Side-chain changes in a nanobody modelled against a Ceraceosorus DUF6924 protein

The starting design is a nanobody (VHH) of 126 residues that cannot be placed with confidence on its target, a DUF6924 domain-containing protein from Ceraceosorus. All structures and effects described here come from computational assessment of the interface, not from experiment.

Target sequence, possibly a single domain of the protein: MAPSPIFNLSAQDADKILSEIRSSGYIREVASDVPPEESGLWDVVHFVPDSFSPSAKLENQEAIIDHAVETLEKQEWDSTAIVVADERTAKDGSLLIYNVDSTQPKGKRLVGKLRAVPRSVIEVVCNLQVSNMDLKEYANCIKEGDVFDAGS

Starting nanobody: QVQLQESGGGLVQAGGSLRLSCAASGGGTFFLLMAWFRQAPGKAREFAAGISASGDKTDYEDSVKGRFTISRDNAKNTMYLQMNSLKPEDTAVYYCAAARFVTNSNPWVESNYKYWGKGTQVTVSS

The predicted pose of the binder on its target:
């Protein structure tokens, strides 16, 4: 699987965020016969290396989505799901997930968004990348503004 | 440990109705898909009805379409199967199943479901 990008727009430590994502019980459920690092799920989300960073202005939702679709996909990233650590992440640890349809023109690419606890991010991203299920399956199970938690 | 518990099975005359329930407990109880499978005596287990987390996607085996209705209450972590106009051919053990991950373009294939109940017997007499 090509990785989904994580953008860190917070003051939080990137290694800490990734460690919390990788604490997912979902990895062990799907691939209990191997170490989690060998599951194929460990790297399904990853921070974009600085060498791929835009020179400026990933300041808003559309800029982030358009960068992922127009630049990162050419560098073997998957833009179907985009993870963002933002100002709320510093307050409650939650991460924002954009569900993206890259076949649409600029301004029409966002299919939905969901805020999730880090340990549920891999489950959501995997199912977006490989499933014909969309993010509203998760979002319709919580109130607007709430944080999705699969409980594992 | 996640546990799925079926209830509502029993003996009913042809033309009658039953409502099956499946309650999930014991851990993370969000499931992207839930389904009922059934196994008649001497037969392979087969898909009967399925429902997605939002309830927007449902599907039914052809032989039960129009007679069975699947629904789900996520606040109670419970799935239901309303079975109307029951026939002797509906006699089977009915299993509740749940999935958190879908690897197949057909969401209703048995291999997607890692969590299973013990089953409840439905017997339809003529």
């Amino acid at each position: 699987m090509a990785p989904s990008p994580i953008f860190n727009l917070s003051a939080q430590d990137a290694d800490k965020i990734l460690s919390e994502i990788r604490s997912s019980g979902y990895i062990r459920e799907v691939a209990s016969d191997v170490p989690p690092e060998e599951s194929g799920l460990w790297d399904v989300v990853h921070f974009v290396p600085d060498s791929f960073s835009p020179s400026a202005k990933l300041e808003n939702q559309e800029a982030i989505i358009d960068h992922a679709v127009e630049t990162l996909e050419k560098q073997e990233w998957d833009s179907t799901a985009i993870v963002v650590a933002d100002e709320r992440t510093a307050k409650d640890g939650s991460l924002l997930i954009y569900n993206v349809d890259s076949t649409q023109p600029k301004g029409k690419r966002l299919v939905g968004k969901l805020r999730a606890v880090p340990r549920s991010v891999i489950e959501v991203v995997c199912n977006l990348q490989v499933s014909n299920m969309d993010l509203k399956e998760y979002a319709n199970c919580i109130k607007e503004g709430d944080v999705f938690d699969a409980g594992s | 440990q996640v546990q799925l518990q079926e209830s509502g099975g029993g003996l009913v005359q042809a033309g009658g109705s039953l409502r099956l329930s499946c309650a999930a407990s014991g851990g993370g109880t969000f499931f992207l898909l839930m389904a009922w499978f059934r196994q008649a005596p001497g037969k392979a287990r087969e898909f009967a009805a399925g429902i997605s987390a939002s309830g927007d996607k449902t599907d039914y085996e052809d032989s039960v379409k129009g007679r069975f209705t699947i629904s789900r209450d996520n606040a109670k972590n419970t799935m239901y199967l309303q079975m109307n106009s029951l026939k002797p051919e509906d006699t089977a053990v009915y299993y509740c199943a749940a999935a958190r991950f879908v690897t197949n373009s057909n969401p209703w294939v048995e291999s997607n479901y890692k969590y299973w109940g013990k089953g409840t017997q439905v017997t339809v007499s003529s």

Residues are numbered sequentially along each chain, not by an antibody scheme. Every change is in the binder, whose binding loops are CDR1, CDR2 and CDR3. Each mutant is built on, and compared with, the best design so far, called the current lead.

(1) S52V+F101Y+S105A, in CDR2 and CDR3, ranks lower than the starting design and is dropped. Two serines lose their hydroxyls and a phenylalanine gains one, but neither design has a reliable placement, so contacts cannot explain the result.

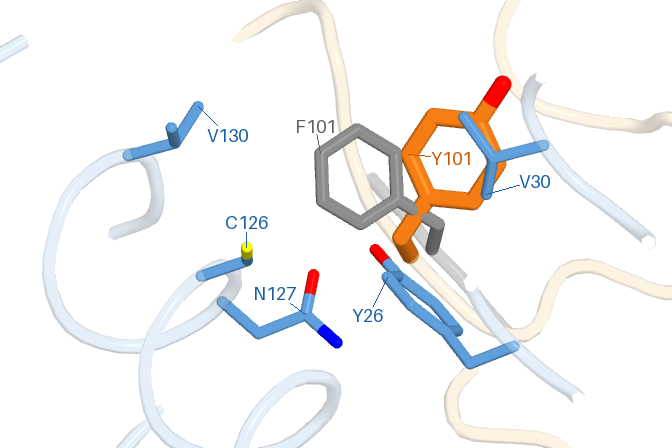
F101Y among target Y26, V30, C126, N127 and V130, with the old side chain gray, the new one orange and target residues blue. Each close-up shows one of several predicted models, with close polar atoms joined by dashes; only those that persist from model to model count as bonds in the text.

(2) S105P, in CDR3, is predicted to be helpful and gives a new lead. The binder can now be placed, with P105 just grazing target V130 and S131. So little contact suggests that proline acts by restricting the loop's backbone more than by packing.

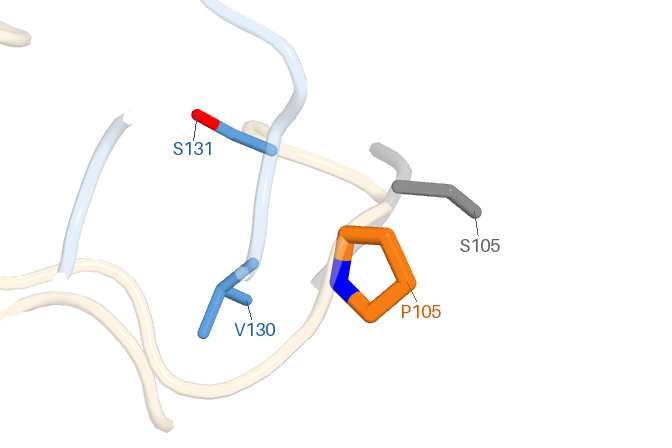
S105P beside target V130 and S131.

(3) The calculation favors T103S, also in CDR3, and it is kept. The threonine only brushes target V130, whereas the serine hydrogen-bonds through its backbone to target N132. Binder R100 gains a hydrogen bond to target S152, binder F101 moves from target V30 to V130, and binder V102 packs against target M133 as binder K57 leaves it. Removing the branching methyl may let the loop settle differently.

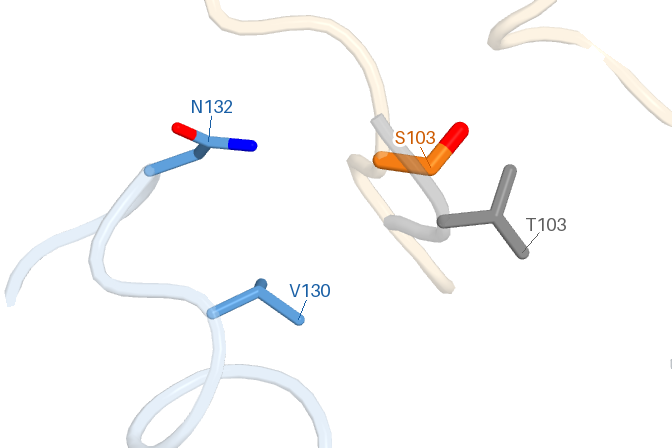
T103S with target V130 and N132.

(4) F30H, in CDR1, is computed to be strongly unfavorable. In the current lead, F30 lies against a largely nonpolar patch formed by target Y138, C141, F148 and A150. With histidine the binder's placement becomes uncertain, suggesting that the smaller, more polar ring cannot replace that packing in this background.

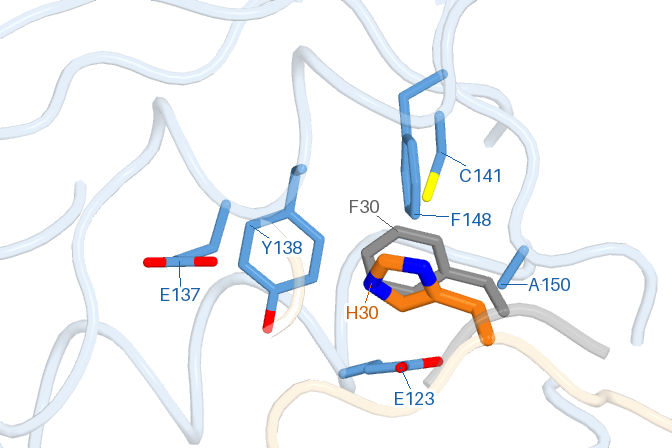
F30H near target Y138, C141, F148 and A150.

(5) The mutant F30I+F101I+P105M is expected to be a weaker binder. The nanobody shifts, leaving I30 against target C141 and K143, away from the aromatic residues. I101 keeps target Y26 but trades C126 and V130 for E29, and M105 makes only glancing contact. Binder D56 gains a salt bridge to target K136, while binder L32, L33 and R100 lose packing against target N127, M133 and Y26, respectively. Losing both rings may unseat the binder, but no single change can be blamed.

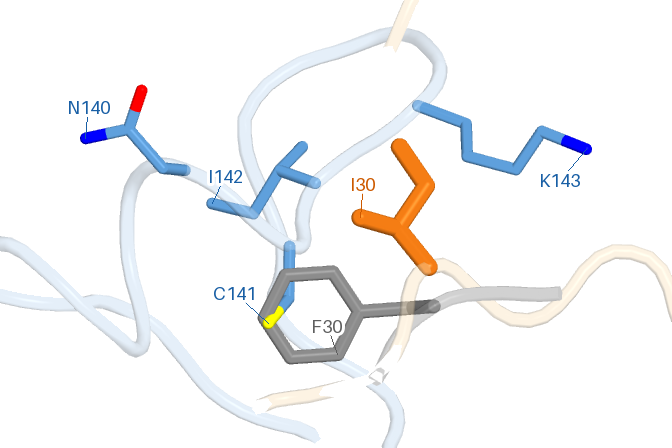
F30I with target N140, C141, I142 and K143, the old binder overlaid on the new pose.

(6) V102T, in CDR3, ranks far below the current lead. Valine packs against target N132 and M133, and its backbone hydrogen-bonds to target N127 and N132. Threonine, similar in shape but polar, adds a hydrogen bond to N132 and gives up both N127 and M133. In this version of the loop, that appears to be a poor exchange.

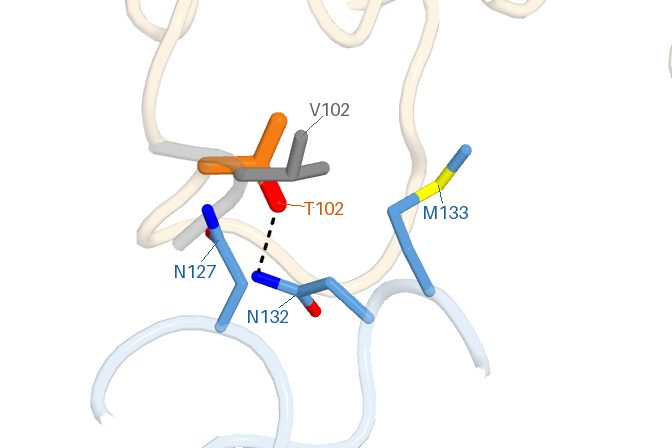
V102T with target N127, N132 and M133.

(7) G28A+A53P+V102R, spanning all three loops, is strongly disfavored by the calculation. The mutant has no dependable placement. In the lead, binder G28 lies at the edge of the interface, and the backbone of A53 hydrogen-bonds to target E137. Proline has no amide hydrogen to donate, and arginine puts a long, charged side chain where valine meets target M133. Either could contribute, but the changes are not separated.

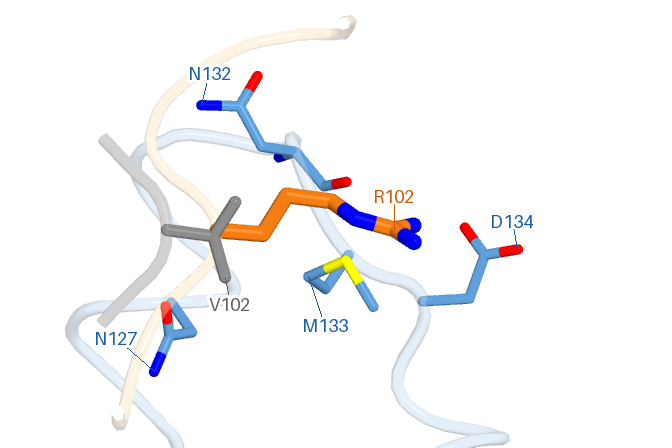
V102R overlaid on the earlier design's pose, with target N127, N132, M133 and D134.

(8) F30A+R100A+P105M is predicted to be very harmful. The binder again cannot be positioned reliably. Besides the F30 ring, it loses the side chain of R100, which in the lead forms salt bridges with target E29 and E123, rests against Y26 and hydrogen-bonds to S152. Alanine offers neither the reach nor the charge, although the share owed to each change is unknown.

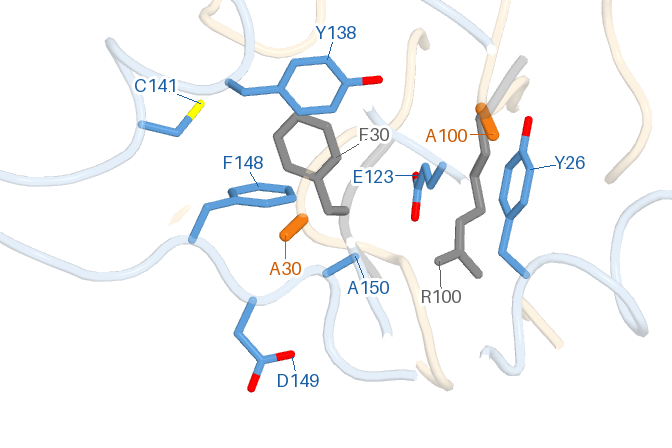
R100A and F30A overlaid on the earlier design's pose, near target Y26, E123, Y138 and F148.

(9) With F30S, the nanobody is expected to be a much weaker binder, and the lead stays as it is. No trustworthy placement remains. Serine is probably too small and polar to cover target Y138 and F148, which supports an anchoring role for the ring at binder position 30.

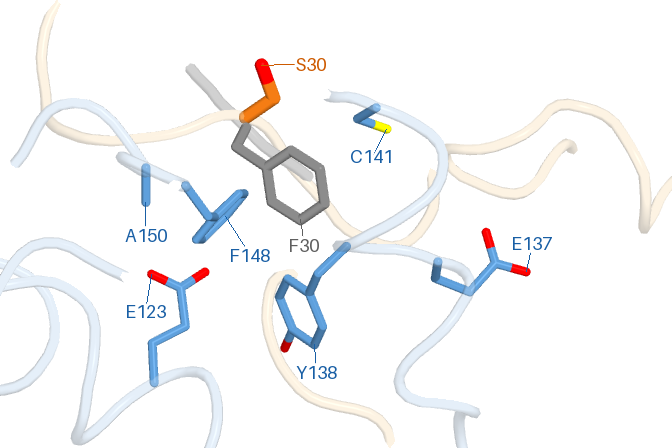
F30S overlaid on the earlier design's pose, near target Y138, C141, F148 and A150.

(10) F101T, in CDR3, is computed to be favorable and joins S105P+T103S in the lead. Phenylalanine packs against target Y26, C126 and V130. Threonine packs against target Y26 and E123 and hydrogen-bonds to the backbone of E123 and N127, so this site seems to reward a small side chain that can reach main-chain polar groups. Binder K57 regains target M133, and binder P105 settles against target V130. Binder R100 exchanges its hydrogen bond to target S152 for one to the G151 backbone, while both R100 and V102 lose backbone bonds to target N127.

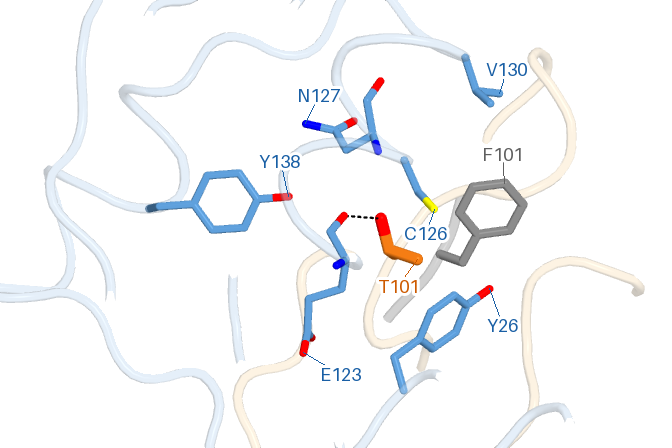
F101T among target Y26, E123, C126, N127 and V130.

(11) The calculation strongly disfavors S54N, in CDR2. Serine holds target E137 through both backbone and side-chain hydrogen bonds. Asparagine keeps the backbone bond and the packing but loses the side-chain bond, perhaps because its longer amide fits poorly against the carboxylate. The effect reaches CDR3: binder V102 regains its backbone bond to target N127, but T101 loses its bonds to the target backbone and R100 leaves target Y26.

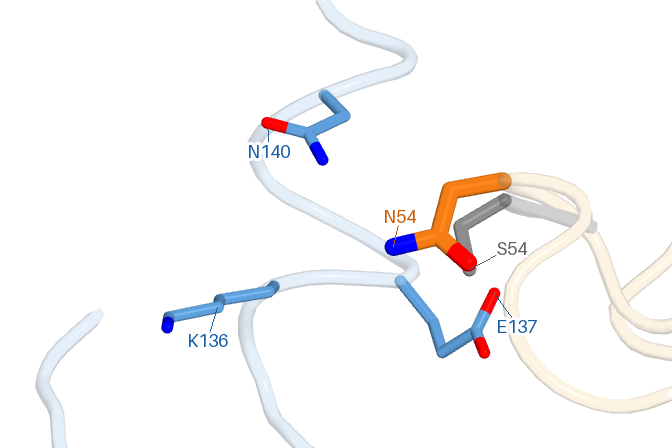
S54N with target K136, E137 and N140.

(12) F30H, now made in the lead carrying T101, ranks far lower. Here F30 covers the same nonpolar patch and also shares a main-chain hydrogen bond with target A150. Histidine again leaves the placement unresolved, so F101T alone does not make this change tolerable.

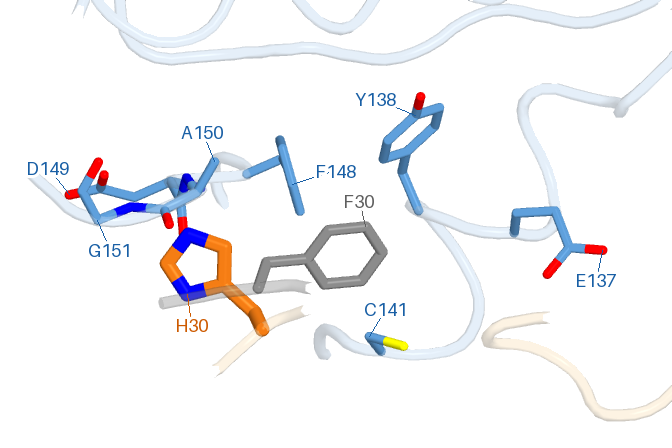
F30H overlaid on the earlier design's pose, near target E137, Y138, C141, F148 and A150.

(13) G28V+F30H+V102T ranks higher and becomes the current lead. V28, like the glycine before it, only skims the target's C-terminal residues. H30 keeps packing against target Y138, F148 and A150, gives up C141 and the main-chain bond to A150, and hydrogen-bonds to the E137 backbone. T102 exchanges packing against target V130, S131 and M133 for a hydrogen bond to N127. Binder G27 gains a main-chain bond with target S152, and binder T29 bonds to the backbone of target D149 and A150. F30H alone is strongly disfavored in the same background, as is V102T in an earlier one, so context matters. V28 may reshape CDR1 to suit histidine, but no mutant isolates it.

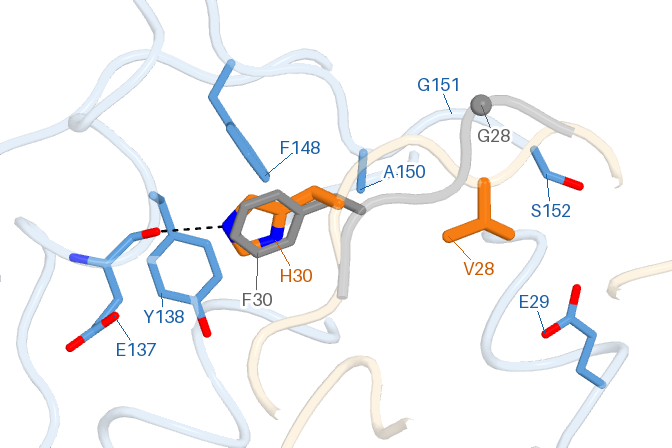
F30H and G28V with target E137, Y138, F148, A150, G151 and S152.

(14) L32R+A53L+Y115R, one change in each loop, is computed to be highly unfavorable. In the lead, binder L32 nestles among target N127, M133, E137 and Y138, the A53 backbone bonds to target E137, and Y115 packs against and hydrogen-bonds to target E29. The mutant cannot be placed with confidence. A charge in the snug site of L32 is a plausible cause, even with glutamates nearby, but the other changes may matter as much.

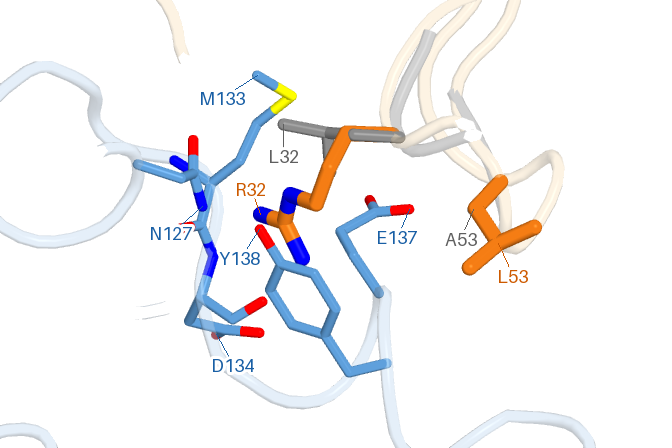
L32R and A53L overlaid on the earlier design's pose, with target N127, M133, D134, E137 and Y138.

(15) G27D, in CDR1, is predicted to be very harmful and is dropped. The main-chain bond with target S152 persists, while binder T101 loses packing against target C126 and binder P107 gains it against target M133. These modest differences do not explain so large an effect.

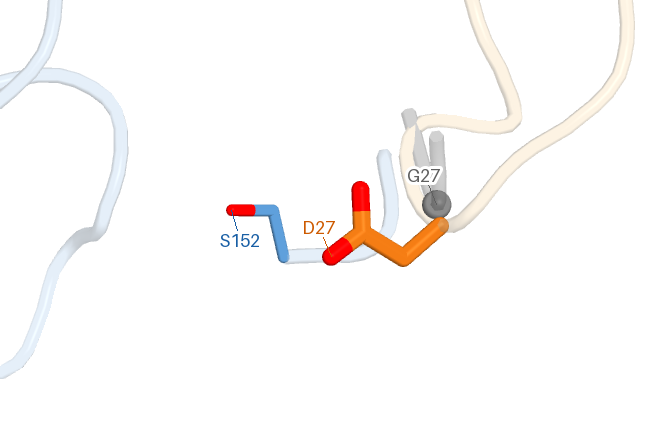
G27D beside target S152.

The best design overall carries G28V+F30H+F101T+V102T+T103S+S105P. It ranks far above the starting design, and its interface is predicted with confidence.

Final nanobody: QVQLQESGGGLVQAGGSLRLSCAASGGVTHFLLMAWFRQAPGKAREFAAGISASGDKTDYEDSVKGRFTISRDNAKNTMYLQMNSLKPEDTAVYYCAAARTTSNPNPWVESNYKYWGKGTQVTVSS

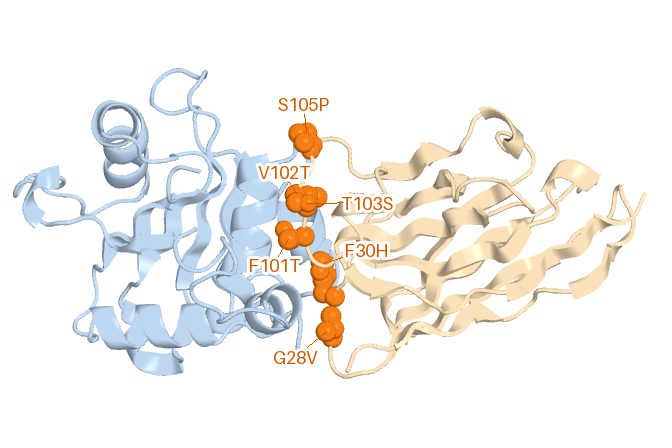
The whole final complex, with the target pale blue, the binder pale orange and side chains that differ from the start as orange spheres.

Against this target, the predictions favor a binder that engages all three loops. In CDR1 they favor a ring at position 30 against target Y138, F148 and A150: phenylalanine, or histidine when accompanied by G28V+V102T. Binder L32 and L33 supply nonpolar packing around target M133, while G27 and T29 hydrogen-bond to the target's C-terminal backbone. In CDR2, the small residues S52, A53 and S54 hydrogen-bond to target E137, with serine much preferred to asparagine at 54, and K57 lies against target M133.

In CDR3, the favored arrangement has arginine at 100 pairing with target E29 and E123, threonine at 101 reaching the helix backbone at target E123 and N127, and tyrosine at 115 meeting target E29. Serine at 103 and proline at 105 are preferred, possibly for the loop shape they allow. Position 102 takes valine against target M133 or, in the final combination, threonine bonded to target N127.

The predictions argue against serine at 30, aspartate at 27, and combinations that strip away the ring at 30 along with R100 or F101, or that replace A53 while putting arginine at 32 or 102. They also show that a change disfavored alone can belong to a favored combination, so each preference applies to the background in which it is computed.